The surface this binder covered was a patch of helices and loops on a cell wall hydrolase SleB domain-containing protein from Opitutus sp. ER46, where leucine, valine, proline and methionine side chains lay among charged ones. The 69-residue minibinder met it mainly with its first and third helices. Every structure and binding outcome here was computed, and none was measured.

Target sequence: MSCLHAGAIPYIVPPETPQTFSPTRPSSIAAPSILVSIPKYELSDADRQTIAACLILEAASQGDFGMRAVMSVIRNRARELPELFVPTVMKGKQFSALNSVTSGRESLRRLVARAQRDRMWPVALRIVDEAAGPKWHDPTGGATHYTRTGERTTWTRSLARTTTIGRHAFYR

Starting binder: MTDDLLDGFDDLRRYFSNQMESLLARRRAAGDTERIDRARDIWKAAPRSEDNEDYLDLLIDALFALYEA

The predicted pose of the binder on its target:
């Protein structure tokens, strides 16, 4: 049982702070310029499925284009970095599709299993893979927010409407 | 279909904590103490609460602080 408590110390650990006295091991080396590009981040299978499930639950009824629009909002909020996709969709109340998971009412595994039964699942996975790749076309005009058309939210007055796709109005 | 995705809140906490550790190591190797300090300050403000939802949100905020340009 104690190992469960050890795993519950979820704070920013500054483990290198106490490494204190031996700073000078290498005589300083001029920084070599490494021309080999850093490998692209690749989403794990779990990450791909999590984001695809978000697309399904937010927009599968609006087809490929509607899901691409939602994925563009995710990507824009994640600063176009695939390693931030999951944090973006898991931030509380940002994407209502995942509220049951972040509130603890449902496991992510069960949510993904529900989404996988939708016939658009293979399309959603392809969209996620494309969004993590080097070229992406954003149809939303750079949107960072959306809501269902006709809904009122507190933030729609402070953002500019960019477009409407499917049943969603997009804002930046 | 795999059962390895996530098994509950503890898996989510471990997932984000692992991402945090990786990002902290990257920032420390680059000597970027400003972002490390900012992320630490956000995390220190977290109540040591059993409310997992608030805990995840603060961990995610700290992650984003490590990515601010």
């Amino acid at each position: 049982m104690s190992c469960l408590h050890a795993g519950a110390i979820p704070y920013i650990v500054p483990p290198e702070t106490p490494q204190t006295f031996s700073p000078t091991r290498p005589s300083s080396i001029a920084a070599p310029s490494i021309l080999v590009s850093i490998p692209k981040y690749e989403l794990s299978d779990a990450d791909r499925q999590t984001i695809a499930a978000c697309l399904i639950l937010e927009a599968a009824s609006q087809g490929d284009f509607g899901m691409r629009a939602v994925m563009s909002v995710i990507r824009n909020r994640a600063r176009e970095l695939p390693e931030l996709f999951v944090p973006t969709v898991m931030k509380g109340k940002q994407f209502s599709a995942l509220n049951s998971v972040t509130s603890g009412r449902e496991s992510l595994r069960r949510l993904v299993a529900r989404a996988q039964r939708d016939r658009m699942w293979p399309v959603a996975l392809r969209i996620v893979d494309e969004a993590a790749g080097p070229k992406w076309h954003d149809p939303t005009g750079g949107a960072t927010h959306y809501t269902r058309t006709g809904e009122r939210t507190t933030w729609t007055r402070s953002l500019a409407r960019t477009t409407t796709i499917g049943r969603h109005a997009f804002y930046r | 279909m795999t059962d390895d995705l996530l098994d509950g809140f503890d898996d989510l906490r471990r997932y984000f904590s692992n991402q945090m550790e990786s990002l902290l190591a990257r920032r420390r190797a680059a000597g970027d103490t400003e972002r490390i300090d900012r992320a630490r300050d956000i995390w220190k403000a977290a109540p040591r609460s059993e409310d997992n939802e608030d805990y995840l949100d603060l961990l995610i905020d700290a992650l984003f602080a490590l990515y601010e340009a």

Each variant was built on the incumbent, the best design so far. The first, L24F, replaced a helix 1 leucine with no lasting target contact. The swap left the binder about as sticky in the prediction. The ring found no partner either, although the binder shifted and its E53 paired with target K93.

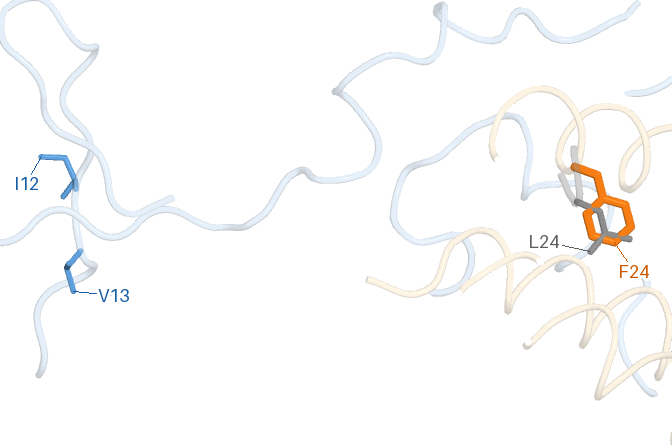
L24F beside target I12 and V13, with the old side chain gray, the new one orange and target residues blue. Only one of the repeated predictions is pictured each time, with dashes for its possible hydrogen bonds; the description keeps to bonds found in a majority of the models.

Next came F9Y, L12Q and F64I together. In helix 1, F9 had rested on target S103 and G104, and L12 on target M90; in helix 3, F64 had covered target L84, P87 and T88. Honestly, the modelled variant looked like a step backward. It could not be placed reliably. Weaker hydrophobic packing was a plausible cause, but no single swap could be blamed.

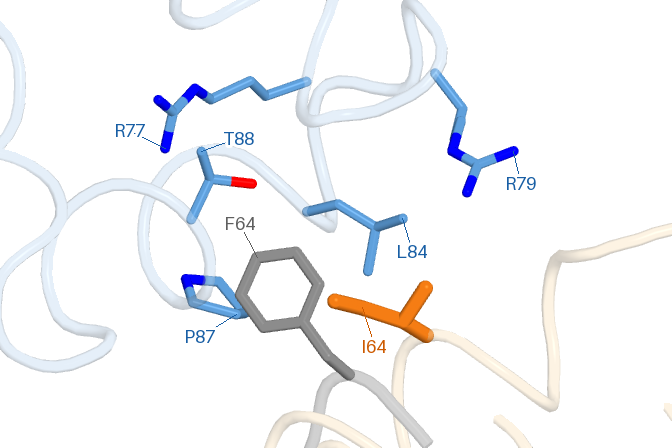
F64I with target R77, R79, L84, P87 and T88.

L5K put a charge early in helix 1, where leucine had touched target A46. Here the story was that predicted binding stayed about the same. The lysine held nothing, while the binder moved and its D4 formed a salt bridge with target R109, perhaps compensating.

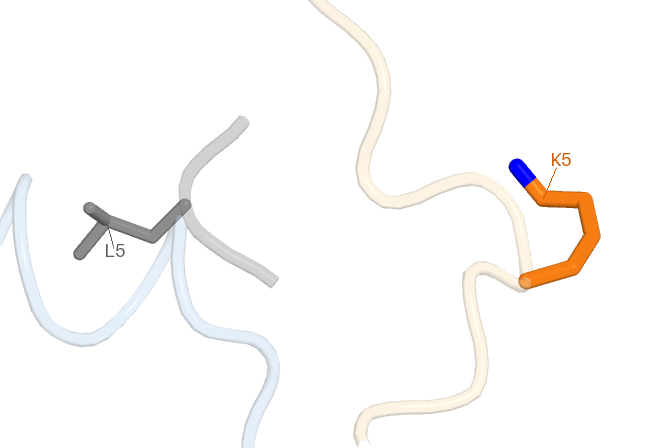
L5K, with the old binder overlaid on the new pose and no target residue near enough to draw.

L5M, R26I and D61E changed that same leucine, an unengaged helix 1 arginine, and the helix 3 aspartate paired with target K91. With these swaps made, the binder was expected to bind about equally well. Methionine reached target R105 and the longer glutamate lost the salt bridge, effects that may have cancelled.

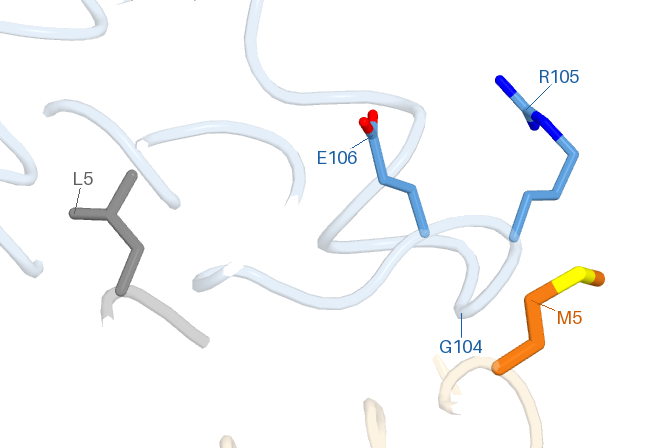
L5M by target G104, R105 and E106, with the old binder overlaid on the new pose.

L63I reshaped a helix 3 residue that had only grazed target P87. Modelled in complex, this variant seemed a stronger binder, and it became the incumbent. Isoleucine brushed target L84 as well as P87, and the pose moved. Such light contact hardly explained the gain, though branching nearer the backbone may have reseated the helix.

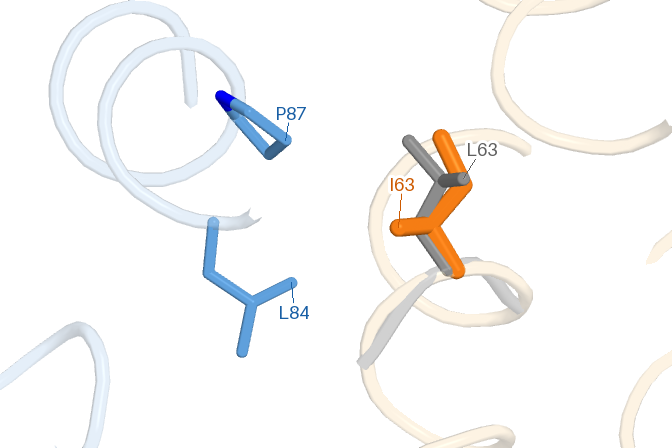
L63I by target L84 and P87, with the old binder overlaid on the new pose.

F16M replaced the helix 1 ring lying on target V86, P87 and M90. The computed call was far better, and the swap was kept. Methionine held V86 and M90. As the binder resettled, its Y15 gained packing on target A46 and L108 and a hydrogen bond to the D47 backbone, while its Q19 released the target E83 backbone. A slimmer, flexible hydrophobe probably let the helix fit more comfortably.

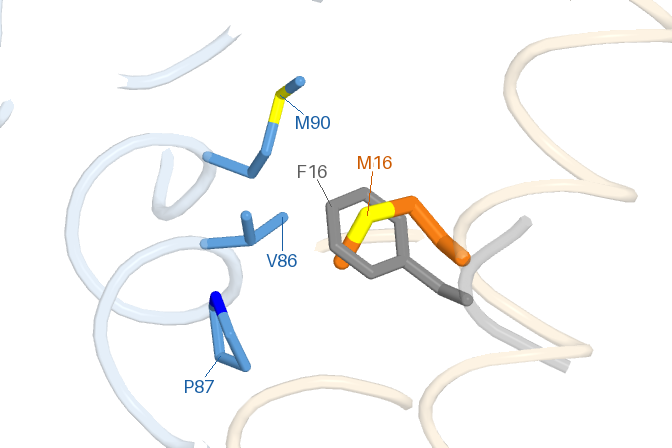
F16M by target V86, P87 and M90, with the old binder overlaid on the new pose.

R13H, R48I and I60N altered two arginines without steady partners, in helix 1 and a loop, and a helix 3 isoleucine seated on target P87, M90 and K91. The swaps rendered the binder far less sticky in the prediction, with no trustworthy placement. I suspected the polar asparagine on that greasy patch, but it was never tried alone.

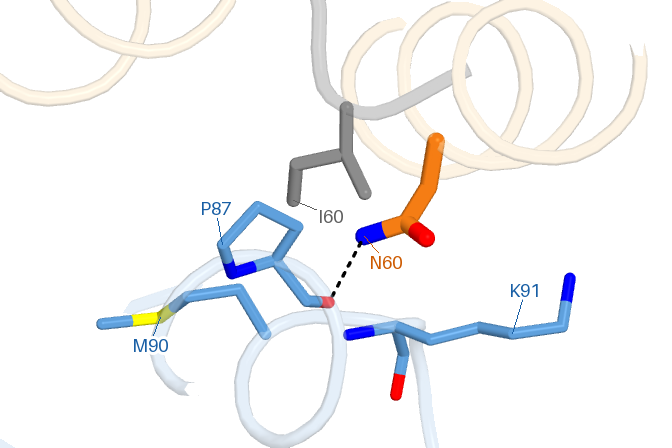
I60N with target P87, M90 and K91.

R28I and A29I in helix 1 came with W43Y in helix 2; none of the old residues held the target in the incumbent. Frankly, the model looked like a long step backward. Tyrosine reached target P14, but the pose changed, binder L12 left target V101, and binder Y15 lost target A46 and the D47 backbone. That disturbance of helix 1 may have outweighed the new packing.

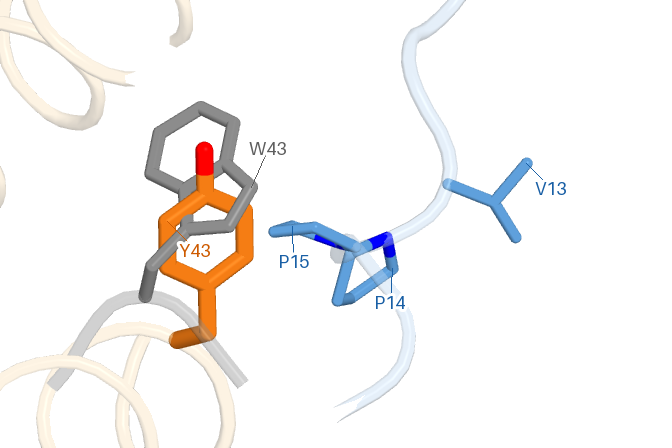
W43Y with target V13, P14 and P15.

D3S, Q19D and Y55E followed. In helix 1, the D3 backbone had hydrogen-bonded to target R109, and Q19 to target D47; Y55 in helix 3 had no regular partner. The upshot was much worse predicted binding. Neither S3 nor E55 engaged the target, and D19 sat close to target D47. Repulsion between the carboxylates was a likely contributor, though the swaps were not separated.

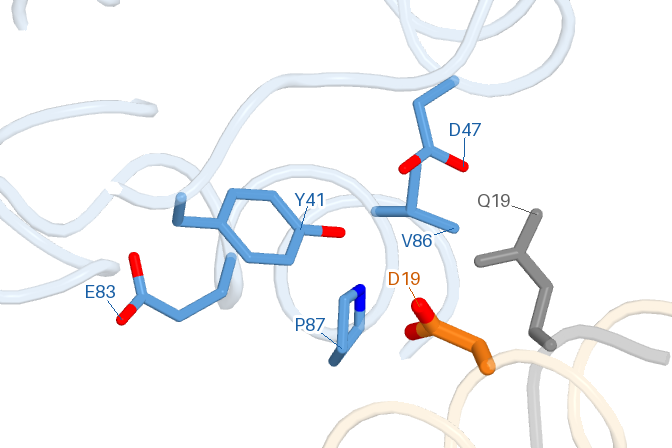
Q19D with target Y41, D47, E83, V86 and P87.

L56D replaced the helix 3 leucine leaning on target T102. With this swap alone, the binder was expected to bind far worse, and no dependable pose emerged. Aspartate is short and costly to strip of water, so it probably could not stand in for nonpolar packing; it may also have weakened the helix.

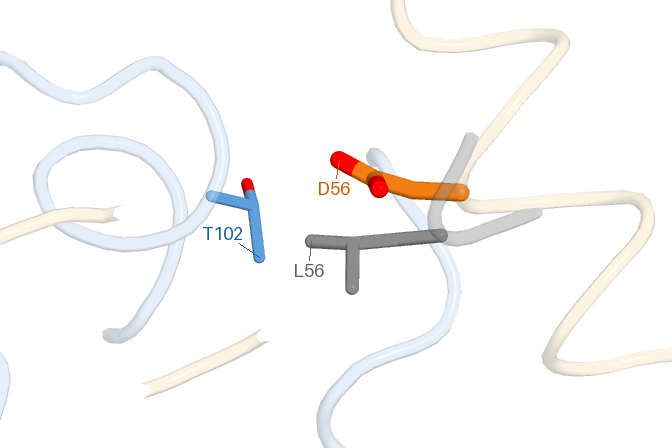
L56D by target T102, with the variant overlaid on the earlier design's pose.

Next door, D57L removed an aspartate that lay against target K91 and hydrogen-bonded to the G92 backbone. In the modelled complex, it seemed much the same as a binder. Leucine made no persistent contact, and binder D61 lost its salt bridge to target K91, suggesting that these polar links were dispensable.

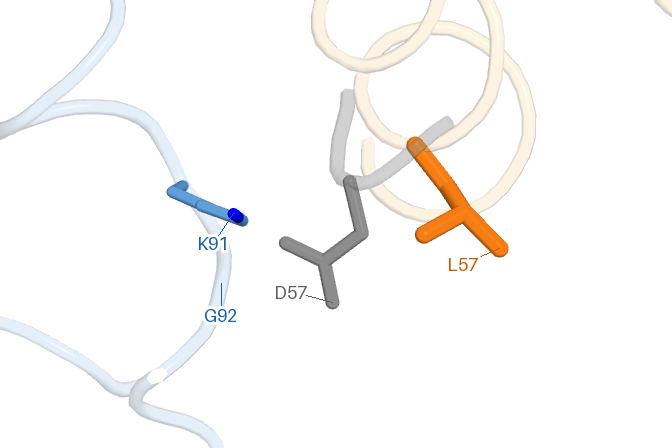
D57L with target K91 and G92.

L24F then returned on the newer incumbent, where the leucine still lacked a target partner. The computed call was no real difference. The ring again stayed unengaged, while binder F9 gained target G104 and binder L56 slipped off target T102. That the slip was tolerated suggested L56D had cost more than one contact.

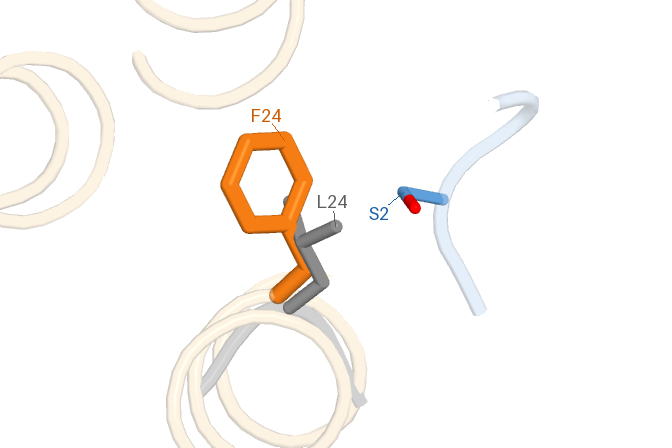
L24F by target S2, with the old binder overlaid on the new pose.

R40V, at an unengaged helix 2 position, accompanied F64M and Y67W in helix 3. F64 had covered target L84, P87 and T88; Y67 had lain on target L81, E83 and L84, hydrogen-bonding to E83 and, through its own backbone, to R79. Together the swaps made the modelled binder far less sticky. The pose shifted, and those contacts survived except for the E83 hydrogen bond. The missing hydroxyl or a poorer fit could have mattered, but the contacts did not fully explain so large a drop.

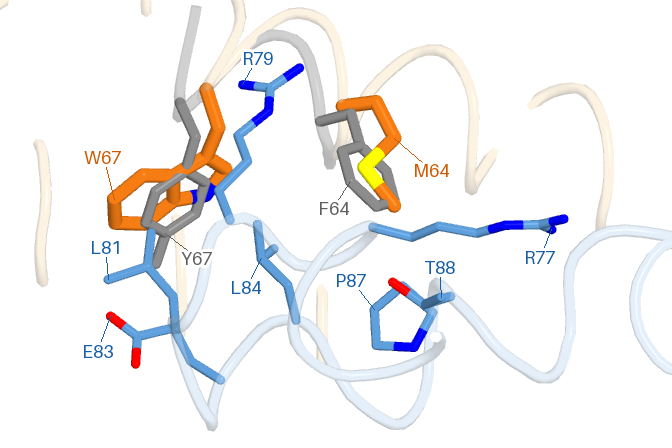
Y67W and F64M with target R79, L81, E83, L84, P87 and T88.

Q19H, D57Q and I60V changed three interface residues: the glutamine bonded to target D47, the aspartate at target K91 and G92, and the isoleucine on target P87, M90 and K91. In the prediction this looked like an improvement, and all three were carried forward. Histidine nestled against target Y41, E83 and P87, hydrogen-bonding to Y41 and the E83 backbone. Glutamine bonded to the target backbone at both M90 and G92, and valine kept isoleucine's partners. A ring that both packs and bonds plausibly suited this mixed surface, but the credit belonged to the set.

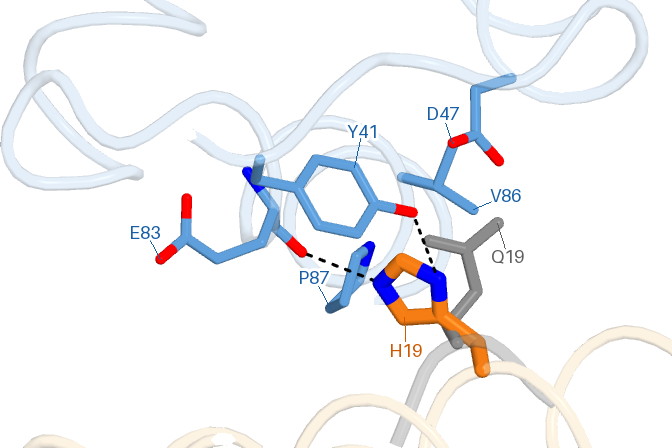
Q19H with target Y41, D47, E83, V86 and P87.

L5V shortened a leucine that by now only skimmed the target loop from G104 to S107. What it came to was about the same predicted binding. Valine grazed target G104 and R105, consistent with a peripheral position that asked little of its side chain.

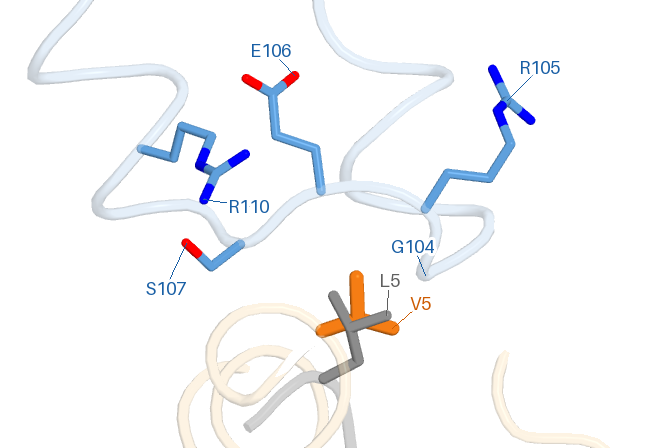
L5V with target G104, R105, E106, S107 and R110.

L66S replaced a helix 3 leucine with no sustained target contact. Once it was made, the binder was predicted to bind far worse. Serine did not engage the target either, yet the pose moved and binder H19 lost its hold on target Y41 and its packing against E83. The leucine may have braced the binder's own helices, keeping helix 1 in position.

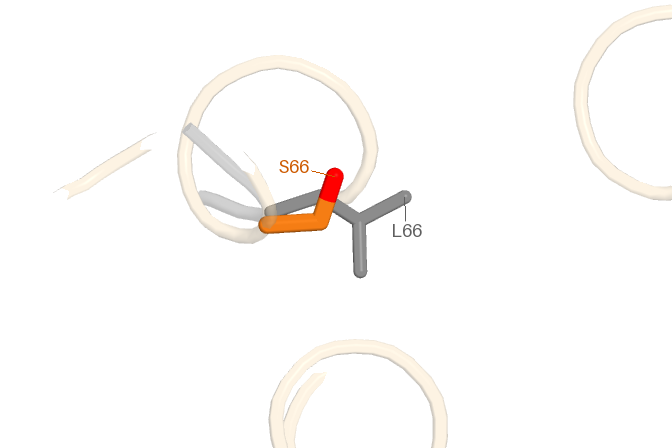
L66S, with no target residue near enough to draw.

The best design overall carried F16M, Q19H, D57Q, I60V and L63I, and was predicted to bind far better than the start.

Final binder: MTDDLLDGFDDLRRYMSNHMESLLARRRAAGDTERIDRARDIWKAAPRSEDNEDYLQLLVDAIFALYEA

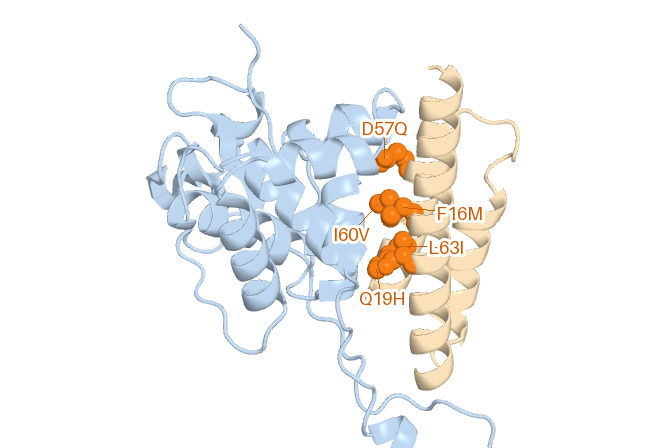
The final complex, with the target pale blue, the binder pale orange and side chains differing from the start as orange spheres.

For this target, the predictions favored a nonpolar face over its L84, V86, P87 and M90, built from binder L12, M16, V60, I63 and F64. Flexible methionine at 16 and isoleucine at 63 each helped on its own. Around that face, the favored design used side chains that both packed and hydrogen-bonded: Y15 by target A46 and D47, H19 by target Y41 and E83, Q57 along the target backbone at M90 and G92, and Y67 at target E83. Binder positions 5, 24 and 57 tolerated change.

The predictions also favored keeping leucine at 56 and 66 over the polar replacements tried, even though 66 did not hold the target. With less certainty, since these swaps came in groups, they argued against polar residues at 12 and 60, an acid at 19 beside target D47, and replacing the binder's F64 or Y67.